# Side-chain substitutions in a minibinder against a bacterial GYD domain protein

The target is a bacterial GYD domain-containing protein.

Target sequence: MQFVILAEHSPELCPTSNAQVRALMKEGAKQIPDLARKLGLDIITIRVFGPDHVVLAVVEAQSIDAVRDFMFESRLIQWNTTRIHATYSMEEALAKSEALPTMF

Starting binder sequence: MLTREELYERYMREMKAFFWKMDDRIDRRLKAKMFPLNVEMDAAFTAATGKSVYDPESLTVEEFDVFFELFEVFKRKVEEAVAESQQ

Computed backbone of the complex, before any changes:
Amino acid sequence: MQFVILAEHSPELCPTSNAQVRALMKEGAKQIPDLARKLGLDIITIRVFGPDHVVLAVVEAQSIDAVRDFMFESRLIQWNTTRIHATYSMEEALAKSEALPTMF
Amino acid sequence: MLTREELYERYMREMKAFFWKMDDRIDRRLKAKMFPLNVEMDAAFTAATGKSVYDPESLTVEEFDVFFELFEVFKRKVEEAVAESQQ
């Protein structure tokens, strides 16, 4: 299942302006590939919305618990507020809509 | 008297539970108040042990005991900061 992670932080916690967060992010980035393998995650993409202080990630994982463990062990939760969303592909969404009666 | 492995599992359980509890309750502005308290806890632990609270695989039973004392202080300070901001 693909999960979308939206992580946002205040300007005070941005790696561009906070040396402690920058150091934490640099160290964590080295460990992310091994951590993803350990938790059975496949990282599809990570994108940064610089002016908005938002990180978007798309991951393939077997459960939301694996995604939450990833956010904790990567320490991303220490400097970001996160939202995790389970998603369907466009093909899956269309298939589901065809099976349901329309209301409008 | 818990084994090292039991203390490691307790560390993982309690740390994850607290961080996710706070992530559900606070916005990014309040997270900016929590982060310095987290750094303070780790600095105090490093001063006492020469290690980081975020390397639990390296910790001895005695070092987990130091961690859990500091973690209670950390949790209390975070809860107080959150309570003050939500009034």

All structures and binding outcomes described here come from computational prediction, not from experiment.

## Design 1: Tyr54Ile

The starting binder is the first template, the design on which substitutions are made and against which they are judged. Its loop residue Tyr54 packs against target Arg75 and Gln78 and hydrogen-bonds to Gln78. With isoleucine here, computed binding goes down. Ile54 touches Arg75 and makes a backbone hydrogen bond with it, but loses Gln78, probably because it lacks tyrosine's reach and hydroxyl group.

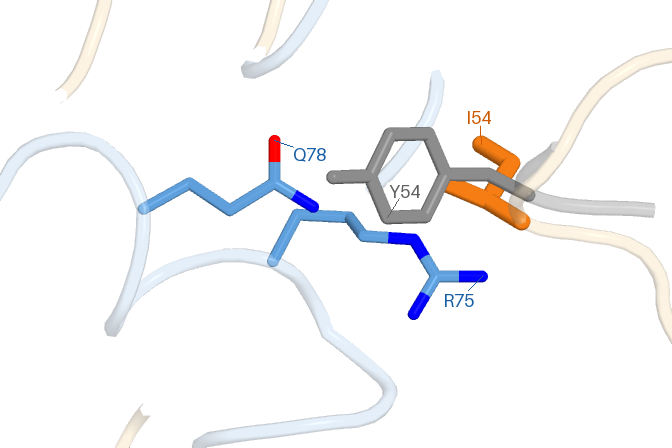
Tyr54Ile beside target Arg75 and Gln78, with the old side chain in gray, the new one in orange and target residues in blue. These views use one predicted model apiece and draw its polar contacts as dashes; the discussion ignores those that don't recur across predictions.

## Design 2: Phe19Tyr/Trp20Tyr

In binder helix 1, Phe19 lies against target Phe72, Ile77 and Gln78. Trp20 contacts Arg68, Met71, Ile77 and Ile84 and hydrogen-bonds to the Arg68 backbone. The pair of tyrosines is predicted to be tolerated, with no clear gain, and the template stays. Tyr19 keeps the same partners, while Tyr20 trades Met71 and Ile84 for Phe72 and hydrogen bonds to Asp69. The new contacts may offset the lost ones.

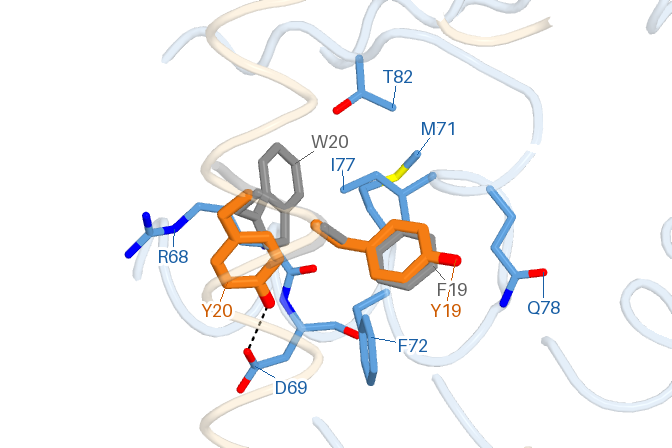
Phe19Tyr/Trp20Tyr with target Arg68, Asp69, Met71, Phe72, Ile77, Gln78 and Thr82.

## Design 3: Phe19Arg

Arginine now replaces the binder ring that rests on target Phe72, Ile77 and Gln78. The modelled interface deteriorates. Arg19 reaches the same three residues, but binder Asp23 loses its hold on target Thr81 and Thr82. A flexible, charged chain probably suits this largely nonpolar patch less well than an aromatic ring.

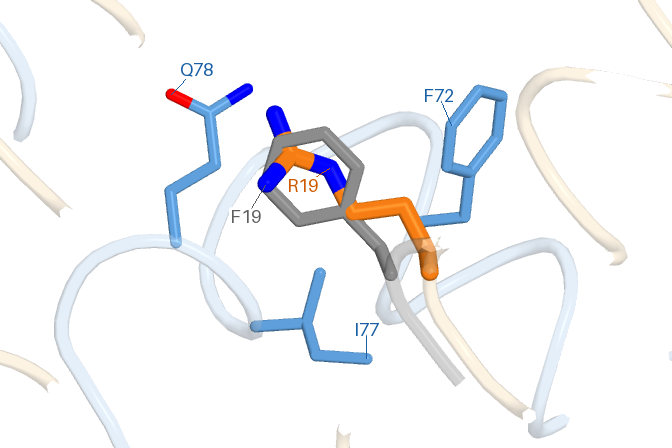
Phe19Arg with target Phe72, Ile77 and Gln78.

## Design 4: Lys16Tyr/Asn38Tyr

Binder Lys16, in helix 1, forms a salt bridge with target Asp69 and packs against Phe72. Asn38, in helix 2, hydrogen-bonds to target Gln78. Changing both to tyrosine is predicted to be severely damaging. The model cannot place this binder reliably, so the new contacts are unknown and the loss cannot be divided between the substitutions.

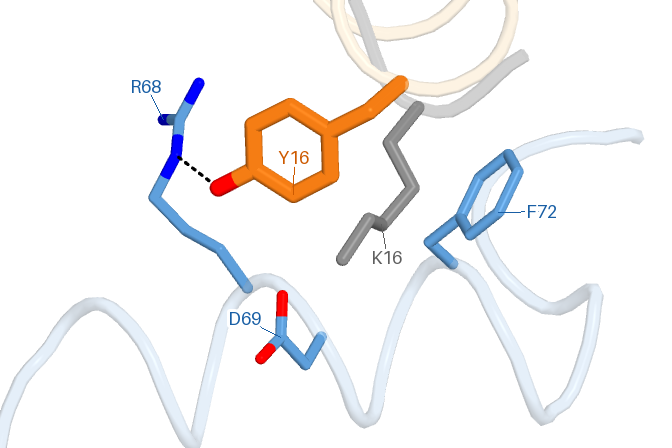
The Lys16Tyr site with target Arg68, Asp69 and Phe72.

## Design 5: Asp23Tyr

Asp23, in binder helix 1, touches target Ile77 and Thr81 and hydrogen-bonds to both the backbone and side chain of Thr82. The tyrosine variant is predicted to bind worse. Its ring lies against Ile77 and Gln78, giving up the Thr82 bonds, and binder Asn38 loses its hydrogen bond to Gln78. A new salt bridge from binder Glu57 to target Lys38 apparently cannot compensate.

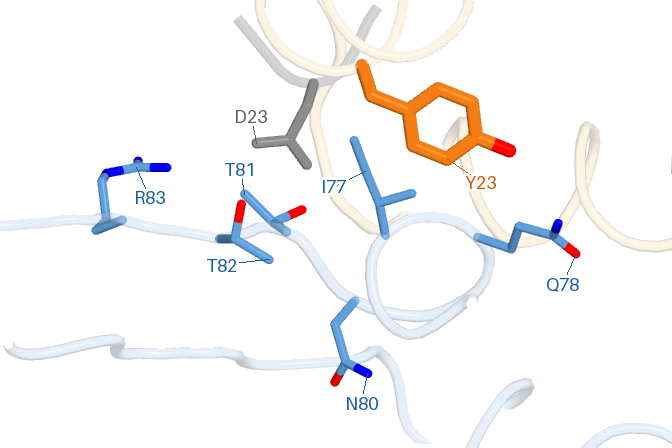
Asp23Tyr with target Ile77, Gln78 and Asn80 through Arg83.

## Design 6: Lys16Ala/Asp24Trp

Both substitutions fall in binder helix 1, where Lys16 pairs with target Asp69 and Asp24 has no stable partner on the target. Computed binding drops sharply. Ala16 still touches Phe72 but cannot form the salt bridge, and Trp24 finds no lasting contact. The missing charge pair is a plausible cause, although the tryptophan may contribute.

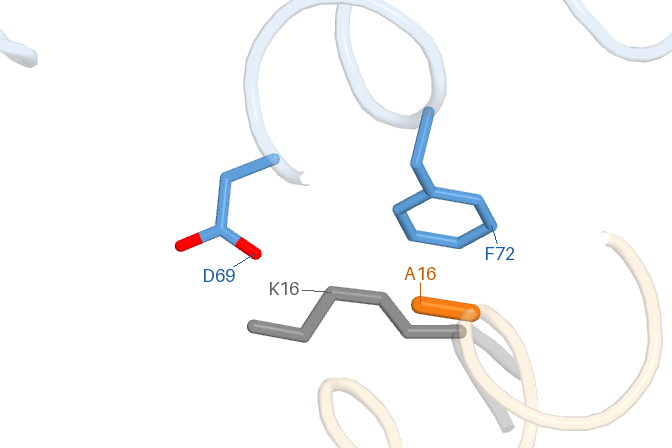
Lys16Ala with target Asp69 and Phe72.

## Design 7: Asp23Asn

The binder aspartate that hydrogen-bonds to target Thr82 becomes an amide of similar size. The predicted effect is positive, and this design becomes the template. Asn23 keeps the bond to the Thr82 backbone and packs against Ile77 and Thr82, and binder Trp20 now touches Thr82 too. A neutral group may be easier to bury beside the target's strand than a carboxylate, which is costly to strip of water.

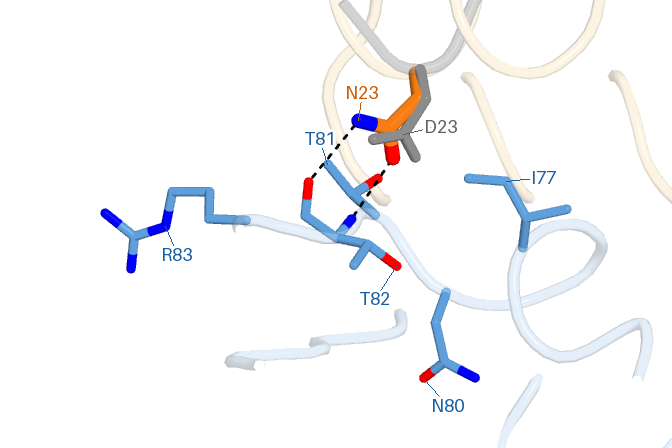
Asp23Asn with target Ile77 and Asn80 through Arg83.

## Design 8: Asn23Glu

Binder Asn23, which sits against target Ile77 and Thr82, gives way to a longer, charged residue. Computed binding goes down. Glu23 retains the bond to the Thr82 backbone and even adds a salt bridge and a backbone hydrogen bond with Arg83. However, it stops packing against Thr82, and binder Met12 loses target Phe72. A compact fit seems to matter more here than extra polar bonds.

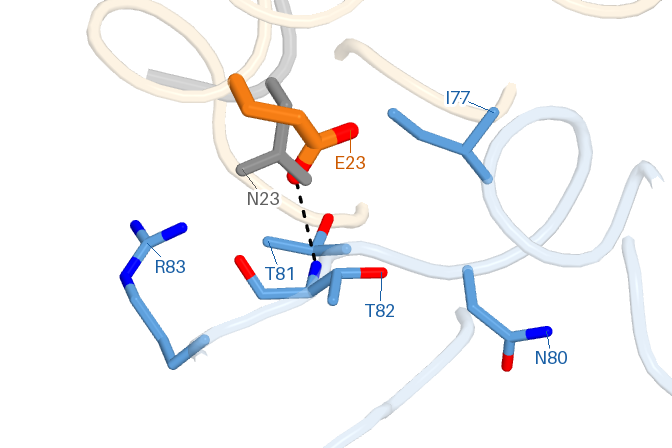
Asn23Glu with target Ile77 and Asn80 through Arg83.

## Design 9: Phe35Tyr

Phe35, in binder helix 2, nestles among target Leu13, Gln20, Val21, Leu24, Gln78 and Trp79. Adding a hydroxyl leaves computed binding about the same, so the template keeps phenylalanine. Tyr35 loses Gln20 and Trp79 but retains the others. Aromatic packing against the leucines and valine may be what this pocket chiefly needs.

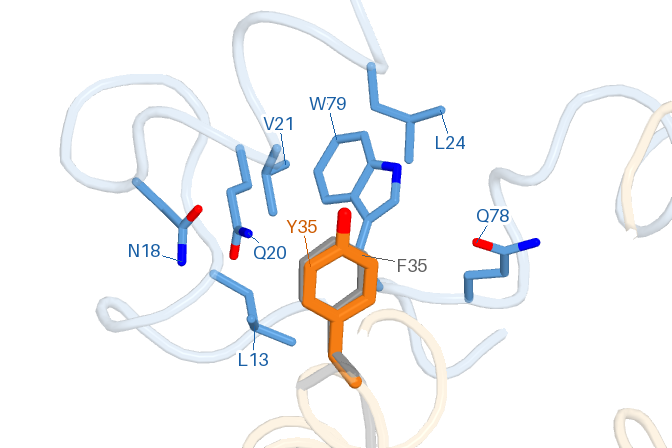
Phe35Tyr with target Leu13, Asn18, Gln20, Val21, Leu24, Gln78 and Trp79.

## Design 10: Asn38Phe

Binder Asn38 has one partner, target Gln78, which it holds by a hydrogen bond. Phenylalanine in its place is predicted to be damaging. The ring packs against Gln78 but cannot supply that bond, and binder Phe35 loses target Trp79. The glutamine probably favors a small polar partner on this side.

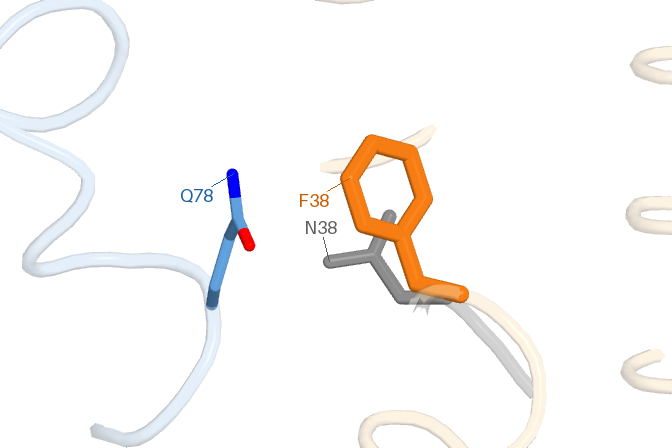
Asn38Phe with target Gln78.

## Design 11: Arg28Leu/Arg29Asp

In the template's helix 2, Arg28 lies along target Glu8, His9 and Ser10, with a salt bridge to Glu8 and a hydrogen bond to the Asp52 backbone. Binder Arg29 only grazes Ser10. With leucine and aspartate at these positions, the modelled interface improves, and both pass into the new template. Leu28 packs against Glu8 and His9, while Asp29 makes no persistent contact. The contacts do not explain the gain, and neither substitution can be credited alone.

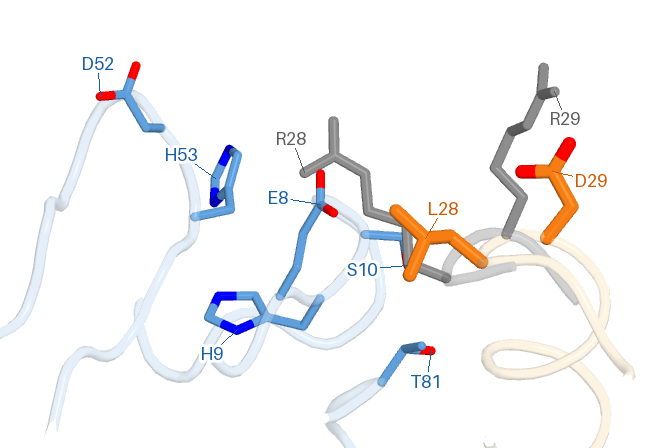
Arg28Leu/Arg29Asp with target Glu8, His9, Ser10, Asp52, His53 and Thr81.

## Design 12: Lys31Met/Tyr54Ile

Lys31, in binder helix 2, hydrogen-bonds to the backbone of target Ile77 and Asn80, while binder Tyr54 engages Arg75 and Gln78. The doubly substituted design is predicted to bind much worse. Met31 merely brushes its neighbors, Ile54 again loses Gln78, and binder Phe35 also parts from Gln78. Tyr54Ile alone did less predicted harm on the starting template, so losing the lysine's amino group, a good donor to backbone carbonyls, probably adds to the cost.

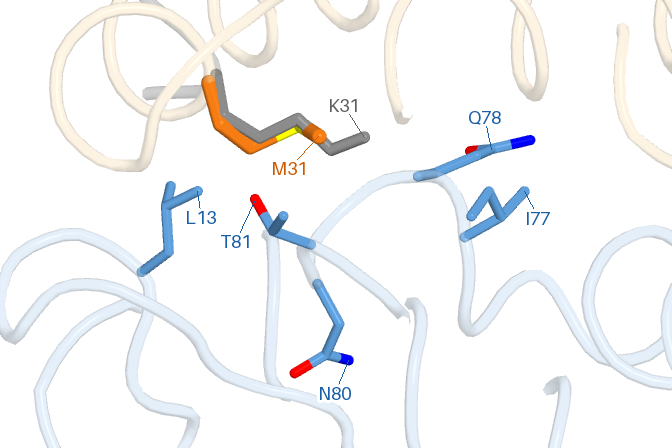
Lys31Met with target Leu13, Ile77, Gln78, Asn80 and Thr81.

## Design 13: Lys16Tyr

Tyrosine is the only change this time, replacing the binder lysine that contacts target Asp69 and Phe72. The predicted effect is strongly negative. Tyr16 packs against Asp69, Phe72 and Glu73 and hydrogen-bonds to Glu73, but the salt bridge is gone and binder Met12 loses Phe72 and Glu73. All three designs lacking Lys16 suffer large predicted losses, suggesting that this acidic patch needs a positive charge.

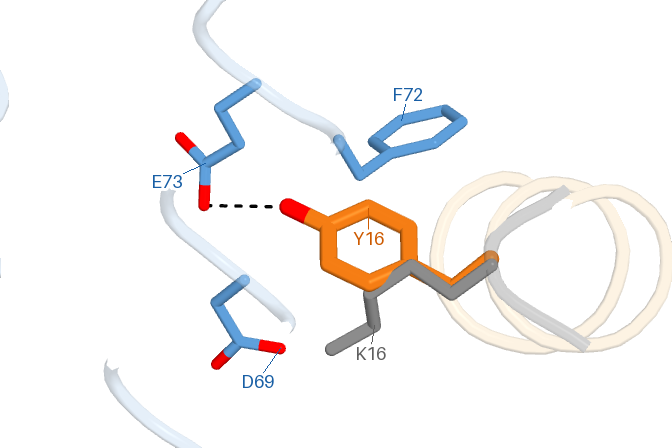
Lys16Tyr with target Asp69, Phe72 and Glu73.

## Design 14: Asn23Ser/Tyr54Met

In the current template, Asn23 touches target Ile77, Thr81 and Thr82 and bonds to the Thr82 backbone, while Tyr54 holds Arg75 and Gln78. With serine and methionine, the modelled interface deteriorates markedly. Ser23 reaches only Ile77, Met54 packs against Phe72 and Arg75, and binder Met12 loses its contacts. The hydrogen bonds to Thr82 and Gln78 both disappear, so either substitution, or both, could be responsible.

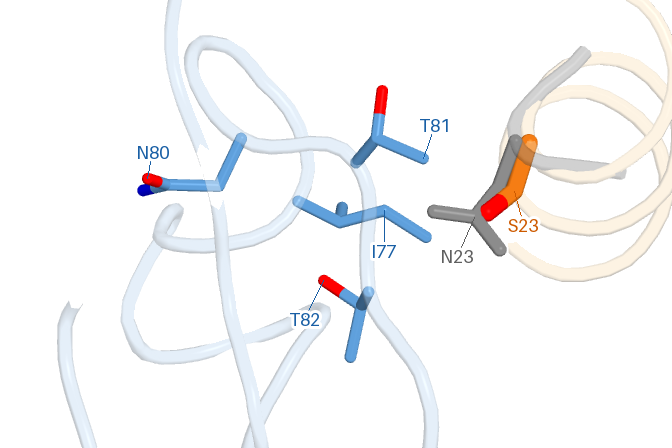
Asn23Ser with target Ile77, Asn80, Thr81 and Thr82.

## Design 15: Val39Leu

Val39, in binder helix 2, touches only target Gln20. Leucine is predicted to be tolerated without clear benefit, and valine stays. Leu39 has the same single partner, so its extra carbon apparently finds little more to pack against.

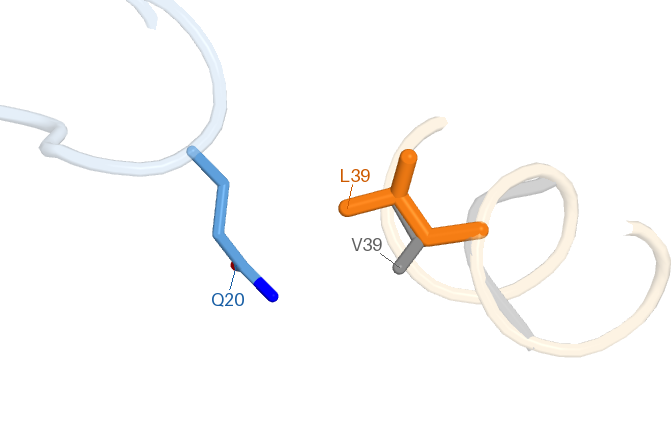
Val39Leu with target Gln20.

## Design 16: Leu28Phe

Binder Leu28 rests against target Glu8 and His9. Enlarging it to phenylalanine lowers computed binding. Phe28 keeps Glu8 but exchanges His9 for Ser10. The rigid ring may follow this surface less closely than an aliphatic chain.

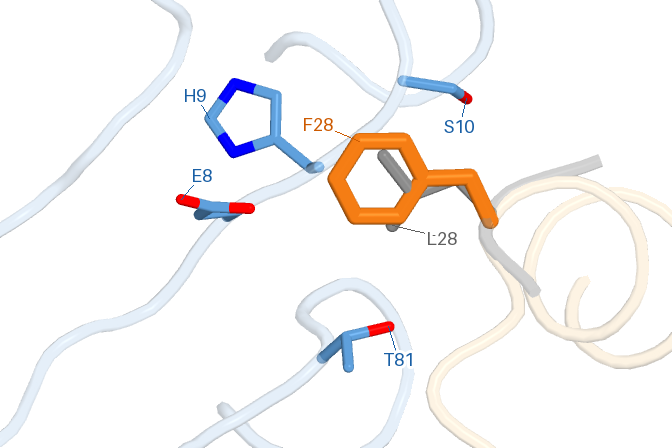
Leu28Phe with target Glu8, His9, Ser10 and Thr81.

## The final design

Design 11 is the best overall, carrying Asp23Asn/Arg28Leu/Arg29Asp. Its interface is modelled with confidence, and it is predicted to bind far better than the starting binder.

Final binder sequence: MLTREELYERYMREMKAFFWKMNDRIDLDLKAKMFPLNVEMDAAFTAATGKSVYDPESLTVEEFDVFFELFEVFKRKVEEAVAESQQ

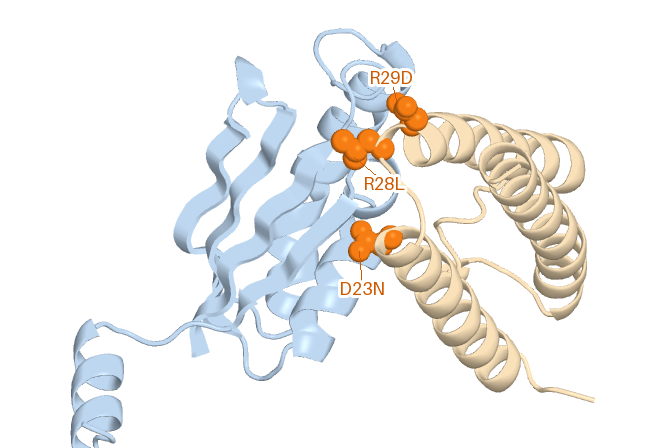
The whole final complex, with the target in pale blue, the binder in pale orange and side chains that differ from the start as orange spheres.

## What this target wants from a binder

The predictions favor an aromatic core. Binder positions 19 and 20 cover the target surface around Phe72 and Ile77, and position 35 fills the pocket at Leu13, Val21 and Leu24. Tyrosine is tolerated at 35, and at 19 and 20 together, but arginine at 19 is disfavored.

Around that core, the models favor specific polar partners: Lys16 for target Asp69, a compact, neutral Asn23 for the Thr82 backbone, and Asn38 and Tyr54 for Gln78. Lys31, which bonds to the backbone of target Ile77 and Asn80, also looks worth keeping, though it was never changed alone. Leu28 with Asp29 is preferred to the two arginines, and position 39 accepts valine or leucine.

The predictions argue against removing the positive charge at 16, lengthening the side chain at 23, placing phenylalanine at 28 or 38, and giving up the tyrosine at 54. New contacts at such positions need not repay the loss of a well-fitted side chain.